Mutations in a minibinder against a DUF3263 domain-containing protein

The target was a DUF3263 domain-containing protein from Actinomycetes.

Target sequence: MTPIDSLEAQNSAGVLSERDRNILDFECAWWQQPGGKEEAIRQTFGLSPARYFQLLNELIDRRVALEYDPLLVKRLLRLREERRQARQRRMSTAAPAEESPNA

Starting binder sequence: SLEGLSEEERAEVLYNITESTIKEFAKKGLISEKKKKEHLAVLNNLDPPKDYMSHYKSVKKAAAAN

Nothing was tested at the bench, so all structures and effects on binding are computed predictions.

In the starting binder, R10K/A41I was predicted to boost binding. Position 10, in helix 1, had no lasting contact with the target as either arginine or lysine. Ala41, in helix 2, had none either, but Ile41 packed against the target's Ala50. The larger hydrophobic side chain probably reached a surface that alanine could not, although the two mutations were not tried separately. This mutant became the template, the design on which further mutations were made.

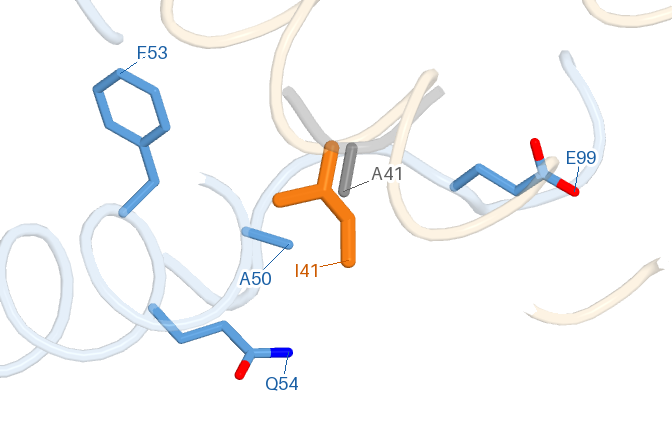
A41I near the target's Ala50, Phe53 and Gln54, with the old side chain in gray, the new one in orange and target residues in blue. In every panel, a dashed line is a polar contact in that particular model; the discussion ignores those that don't recur across predictions.

As a result of Y15F/N45Y, predicted affinity fell sharply, and the template was kept. The binder's Tyr15 had rested against the target's Arg87 and Arg90, while its Asn45, in helix 2, had packed on Phe53 and hydrogen-bonded to Asn57. The mutant could not be placed reliably on the target, so its contacts were unknown. A bulky ring at 45 may not have fitted, but losing the Tyr15 hydroxyl could also have mattered.

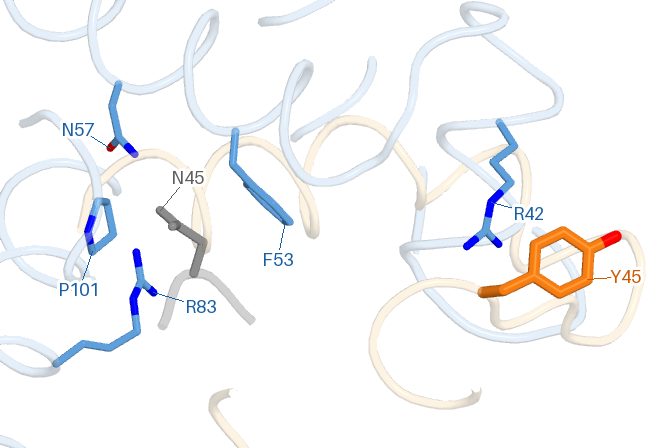
N45Y laid onto the earlier design's pose, near the target's Phe53, Asn57 and Arg83.

With N45M in place, the target was modelled as less well engaged than by the template. Met45 lay against the target's Phe53 and Asn57, and its backbone hydrogen-bonded to Arg83, but the hydrogen bond to Asn57 was gone. The binder shifted, bringing its Ile41 onto the target's Gln54 and its Tyr15 away from Arg87. Extra packing apparently did not replace the fit of a short amide, and the mutation was dropped.

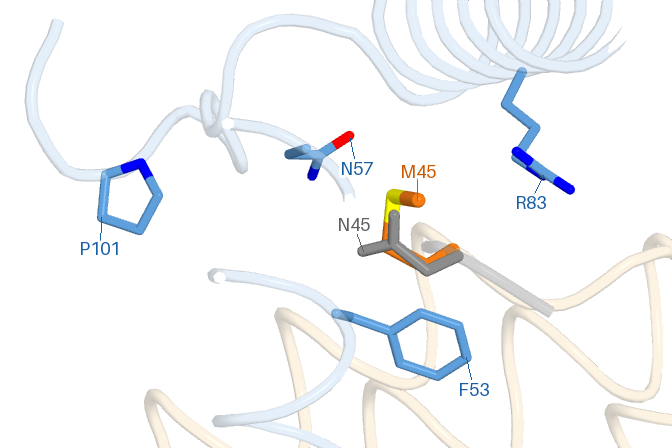
N45M beside the target's Phe53, Asn57 and Arg83.

The N44I/N45I mutant was expected to bind far less avidly than the template and was set aside. The binder's Asn44 had packed on the target's Arg87 and made a backbone hydrogen bond to Arg83. No trustworthy complex emerged for the mutant. Isoleucine at 45 could not offer a side-chain hydrogen bond to the target's Asn57, a plausible cost, though the share due to position 44 was unknown.

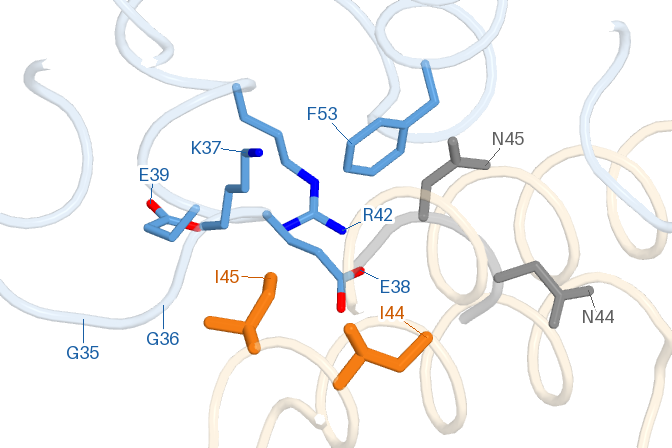
N44I/N45I laid onto the earlier design's pose, with the target's Lys37, Glu38 and Phe53 among the residues drawn.

Against the target, the E38D/L46V mutant performed worse than the template in the prediction, and it was not kept. Both mutations shortened a binder side chain. Asp38 still packed on the target's Ala50, but where the loop residue Leu46 had leaned on Lys37 and Phe53, Val46 only grazed Phe53 and Arg83. The binder moved, and its Glu12 lost a salt bridge to the target's Arg90. Valine may have been too short to hold the loop against the aromatic ring.

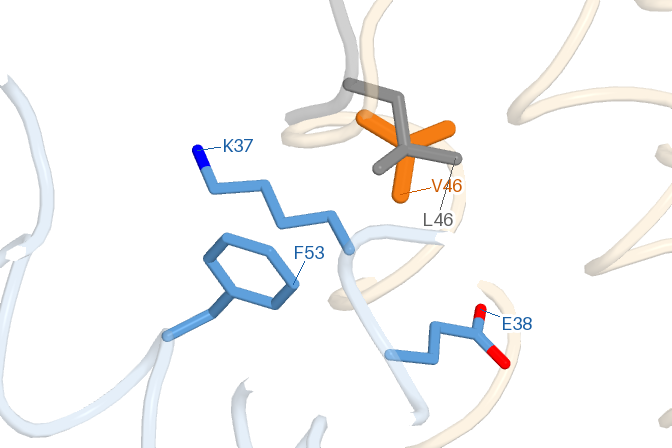
L46V near the target's Lys37, Glu38 and Phe53.

In this binder, Y52L/S58T greatly boosted predicted binding. Both positions were in helix 3. Residue 52 had no stable target contact before or after, and Thr58 gave up the faint touch of Ser58 on the target's Glu38. The gains came elsewhere: the binder's Ile41 now also packed on Gln54, and its Asp51 hydrogen-bonded to the backbone of the target's Lys37. The pair may have changed how helix 3 settled within the binder, though neither mutation could be credited alone. This mutant became the template.

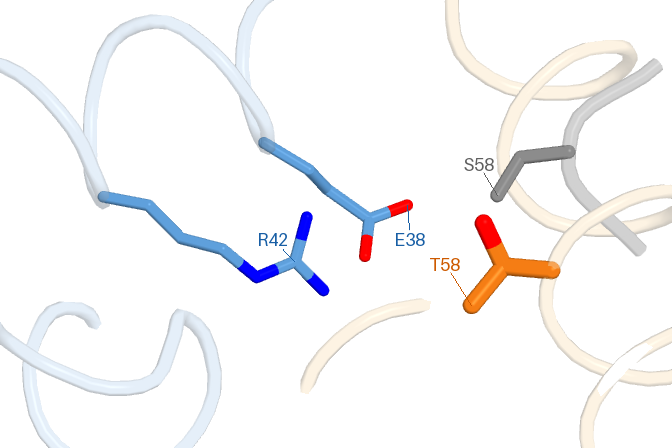
S58T near the target's Glu38 and Arg42.

As a result of L14F/D47P, computed affinity decreased steeply, so the template stood. The binder's Leu14 had made no regular contact with the target, whereas Asp47, in the loop after helix 2, had formed a salt bridge with the target's Arg83. The mutant had no dependable binding pose. Proline removed the charge and would have restricted the loop's backbone, either of which might have hurt, as might the larger ring at 14.

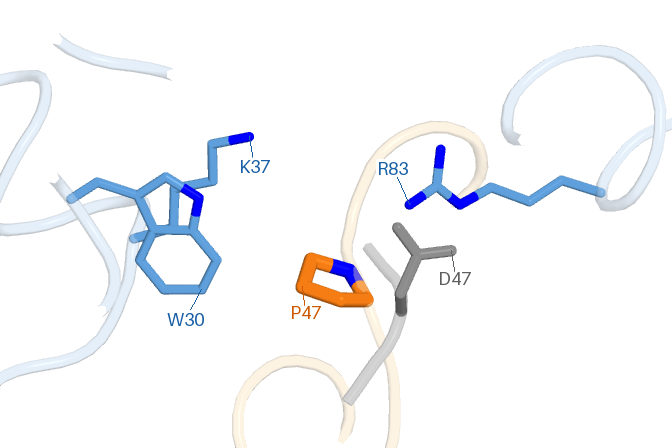
D47P near the target's Trp30, Lys37 and Arg83.

With I17Q/Y56Q in place, predicted engagement of the target was much poorer than with the template, and the mutant was discarded. Neither binder position, in helices 1 and 3 respectively, held a contact with the target before or after. Even so, the salt bridge from the binder's Glu12 to the target's Arg90 disappeared. Ile17 and Tyr56 may have supported the binder's own fold, and so kept its contact residues in position.

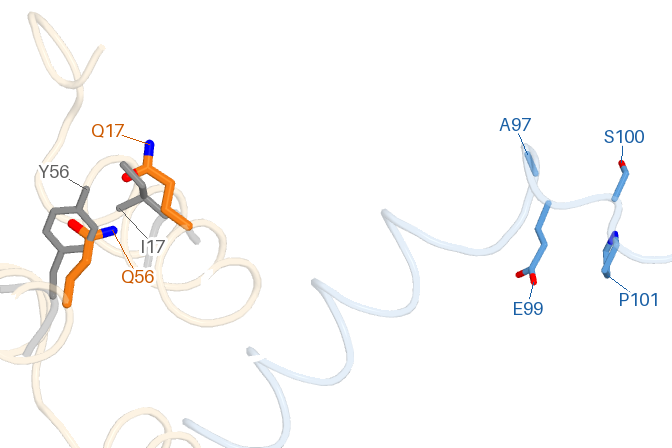
I17Q/Y56Q, with the target's Ala97, Glu99, Ser100 and Pro101.

The E12Q/Y56I mutant was predicted to bind much less avidly than the template and went no further. Gln12, in helix 1, still lay against the target's Arg90, but a neutral amide could not form the salt bridge. Ile56 stayed clear of the target, as tyrosine had. The binder's Leu46 and Asp51 also lost their hold on the target's Lys37. The missing charge was a likely cause, but position 56 had now changed in two poor mutants and remained suspect too.

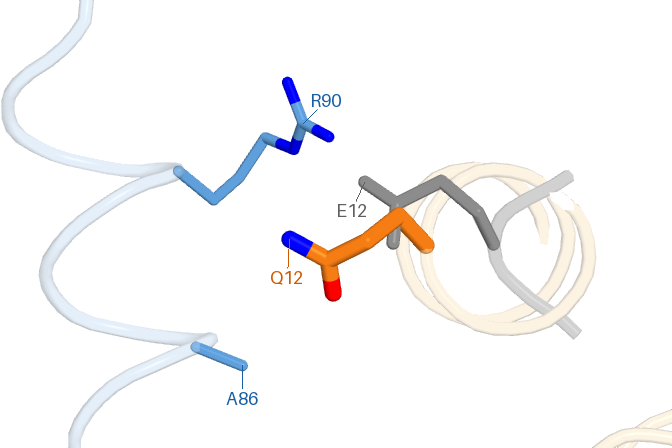
E12Q near the target's Ala86 and Arg90.

Against the target, the S1L/I41N mutant was computed to perform far worse than the template, which was retained. The binder's first residue was out of contact in both forms. Ile41 had packed on the target's Ala50 and Gln54, whereas Asn41 scarcely reached Ala50. A polar amide was probably a poor substitute for hydrophobic bulk here, in keeping with the earlier gain when isoleucine was introduced.

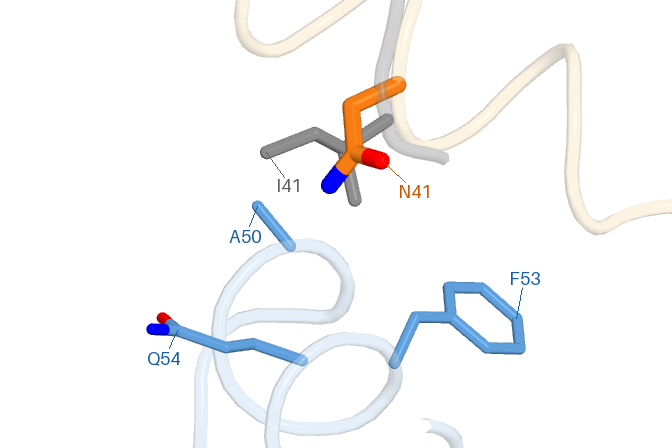
I41N facing the target's Ala50, Phe53 and Gln54.

In this binder, N16R/I17Y strongly reduced predicted binding and was not adopted. Asn16, in helix 1, had just brushed the target's Arg90. Arg16 packed against it, putting two positive charges close together where they would be expected to repel. Tyr17 made no lasting target contact, and the binder's Asp51 lost its hydrogen bond to the target's Lys37. Repulsion was the visible explanation, although replacing Ile17 may again have disturbed the fold.

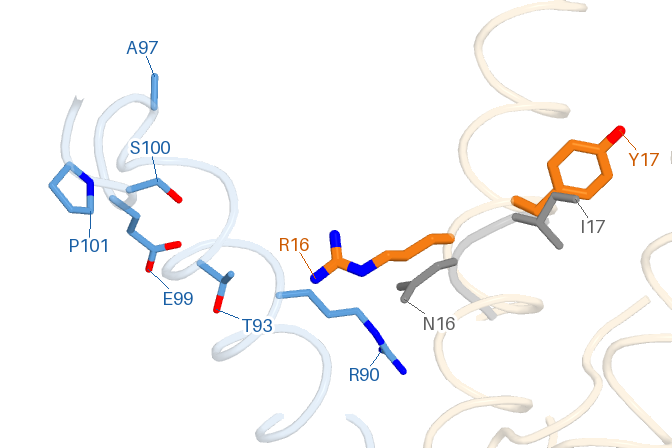
N16R/I17Y near the target's Arg90, Thr93 and Ala97.

As a result of K50Y, modelled affinity dropped a long way, and the template was unchanged. Neither lysine nor tyrosine at this position in helix 3 made a steady contact with the target. Yet the binder's Ile41 left the target's Gln54, and its Leu46 and Asp51 both left Lys37. The damage seemed indirect, and the contacts did not show how it arose.

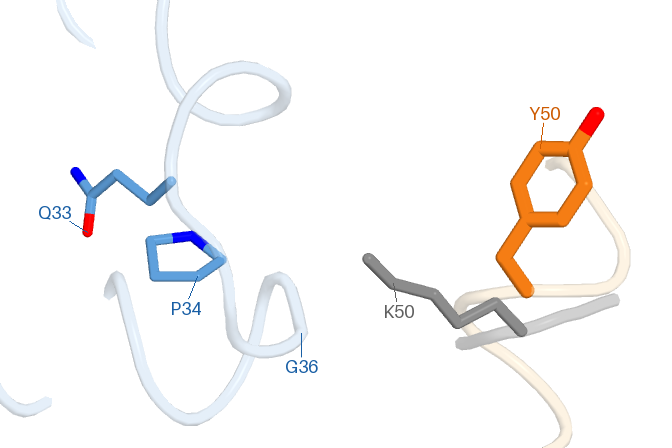
K50Y near the target's Gln33, Pro34 and Gly36.

With E7P in place, the target was predicted to be engaged about as well as by the template. Binder position 7 was away from the target with either residue. Proline is often tolerated near the start of a helix, which may explain why helix 1 accepted it. The mutation offered no clear gain and was not carried forward.

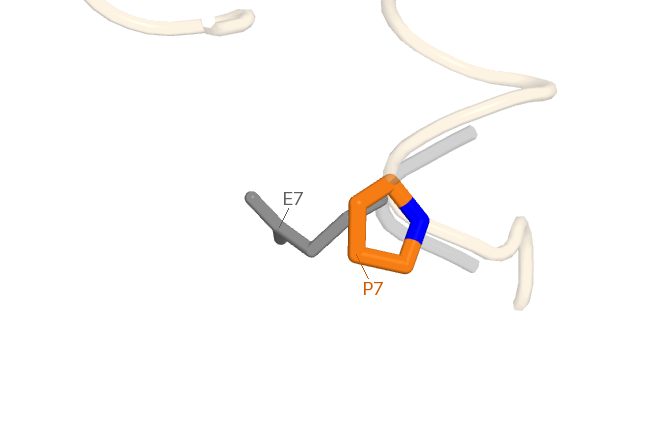
E7P, with no target residue close enough to be drawn.

The E12F mutant was expected to bind far less avidly than the template and was dropped. Phe12 packed against the target's Arg90, but the salt bridge was lost. Aromatic rings can pair well with arginine, yet here that was apparently not enough. This single mutation, read alongside the mutant carrying E12Q, suggested that position 12 needed its negative charge.

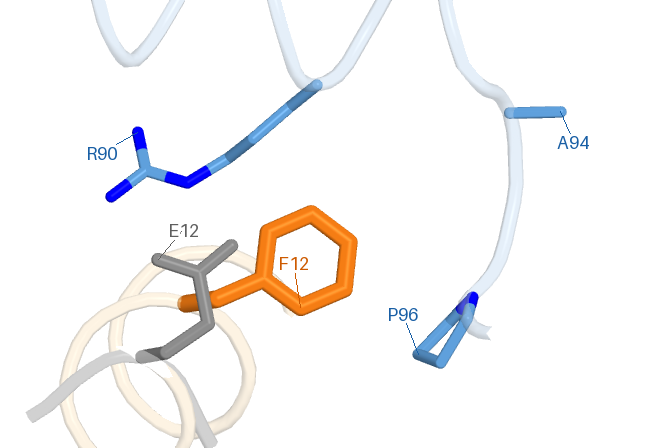
E12F near the target's Arg90, Ala94 and Pro96.

Against the target, the P48D mutant performed better than the template in the prediction, and it became the new template. The binder's Pro48, in the loop before helix 3, had lightly touched the target's Trp30. Asp48 made no persistent contact, and the binder's Leu46 no longer packed on the target's Lys37. The contacts therefore did not explain the gain. Aspartate may have relaxed the loop or suited the many positive charges on this face of the target.

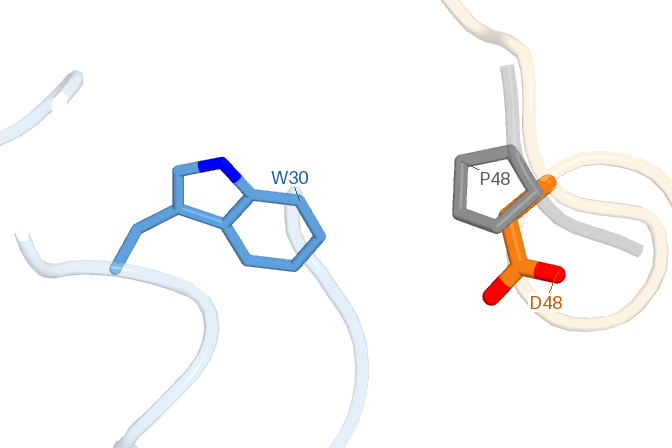
P48D near the target's Trp30.

In this binder, I41S/N45Q was predicted to reduce binding severely, and it was not kept. Gln45 preserved both the packing on the target's Phe53 and the hydrogen bond to Asn57. Ser41, however, lost Gln54 and hardly met Ala50. A backbone hydrogen bond from the binder's Asn44 to the target's Arg83, and packing of its Asp51 on Trp30, did not compensate. The small polar residue at 41 was the likelier cause, though the longer amide at 45 could have contributed.

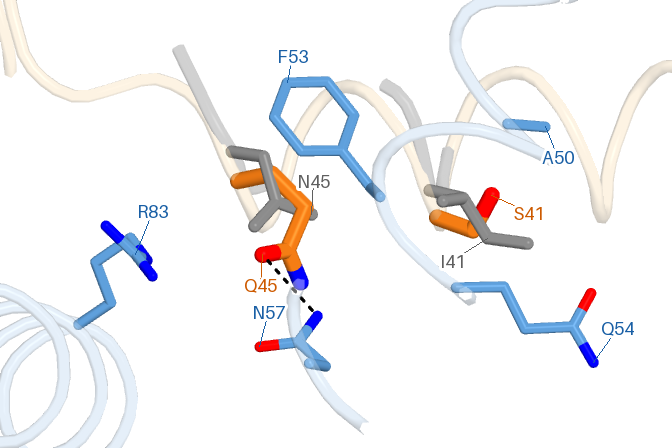
I41S/N45Q among the target's Ala50, Phe53, Gln54, Asn57 and Arg83.

As a result of E3D/E24S, predicted affinity was essentially unchanged, and the template stayed. Binder position 3, in the opening loop, and position 24, in helix 1, had no regular target contacts before or after. These side chains presumably faced solvent, where one polar residue could stand in for another.

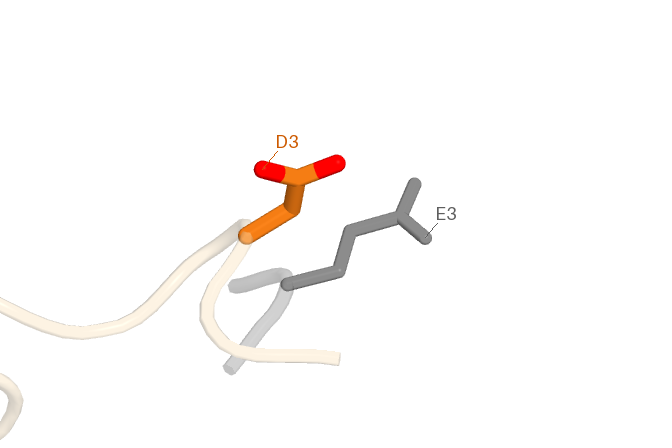
E3D, with no target residue near enough to be drawn.

With N44Y in place, modelled engagement of the target matched that of the template, so the mutation was left out. Tyr44 packed on the target's Arg87 just as Asn44 had. The position evidently had room for a ring but gained little from it. That tolerance hinted that position 45 was the greater problem in N44I/N45I, although isoleucine at 44 was never tried alone.

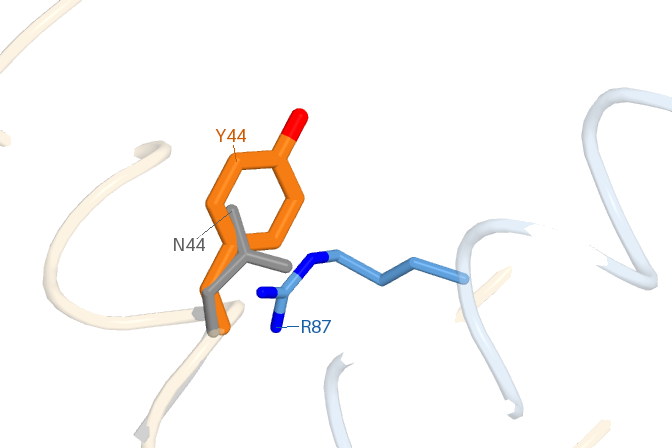
N44Y beside the target's Arg87.

The best design overall carried R10K/A41I/P48D/Y52L/S58T. It was predicted to bind far better than the starting binder, and its interface was modelled with confidence.

Final binder sequence: SLEGLSEEEKAEVLYNITESTIKEFAKKGLISEKKKKEHLIVLNNLDDPKDLMSHYKTVKKAAAAN

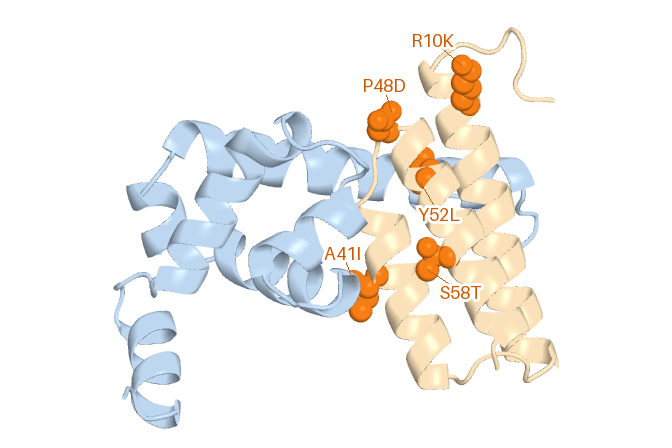
The final complex, with the target in pale blue, the binder in pale orange and side chains that differ from the start as orange spheres.

The predictions favored a binder whose helix 2 and following loop covered the target's Ala50 and Phe53 with hydrophobic side chains: Ile41 on Ala50 and Gln54, Val42 on Pro49, Ala50 and Phe53, and Leu46 on Phe53. Beside these, the short amide of Asn45 suited the target's Asn57. Acidic side chains were favored opposite the target's arginines, with Glu12 meeting Arg90 and Asp47 meeting Arg83, while the binder's Tyr15 lay on Arg87 and Arg90. From helix 3, Asp51 and His55 hydrogen-bonded to the target's Lys37 backbone and Glu38 respectively, although neither they nor Val42 were varied. Asp48, and Leu52 with Thr58, were favored without lasting target contacts of their own.

The predictions argued against polar residues at binder position 41, replacing Asn45, removing the charge at 12 and putting tyrosine at 50. With less certainty, because the mutations came in pairs, they also disfavored a shorter side chain at 46, proline at 47, a positive charge next to the target's Arg90, and changes to the binder's Ile17 or Tyr56.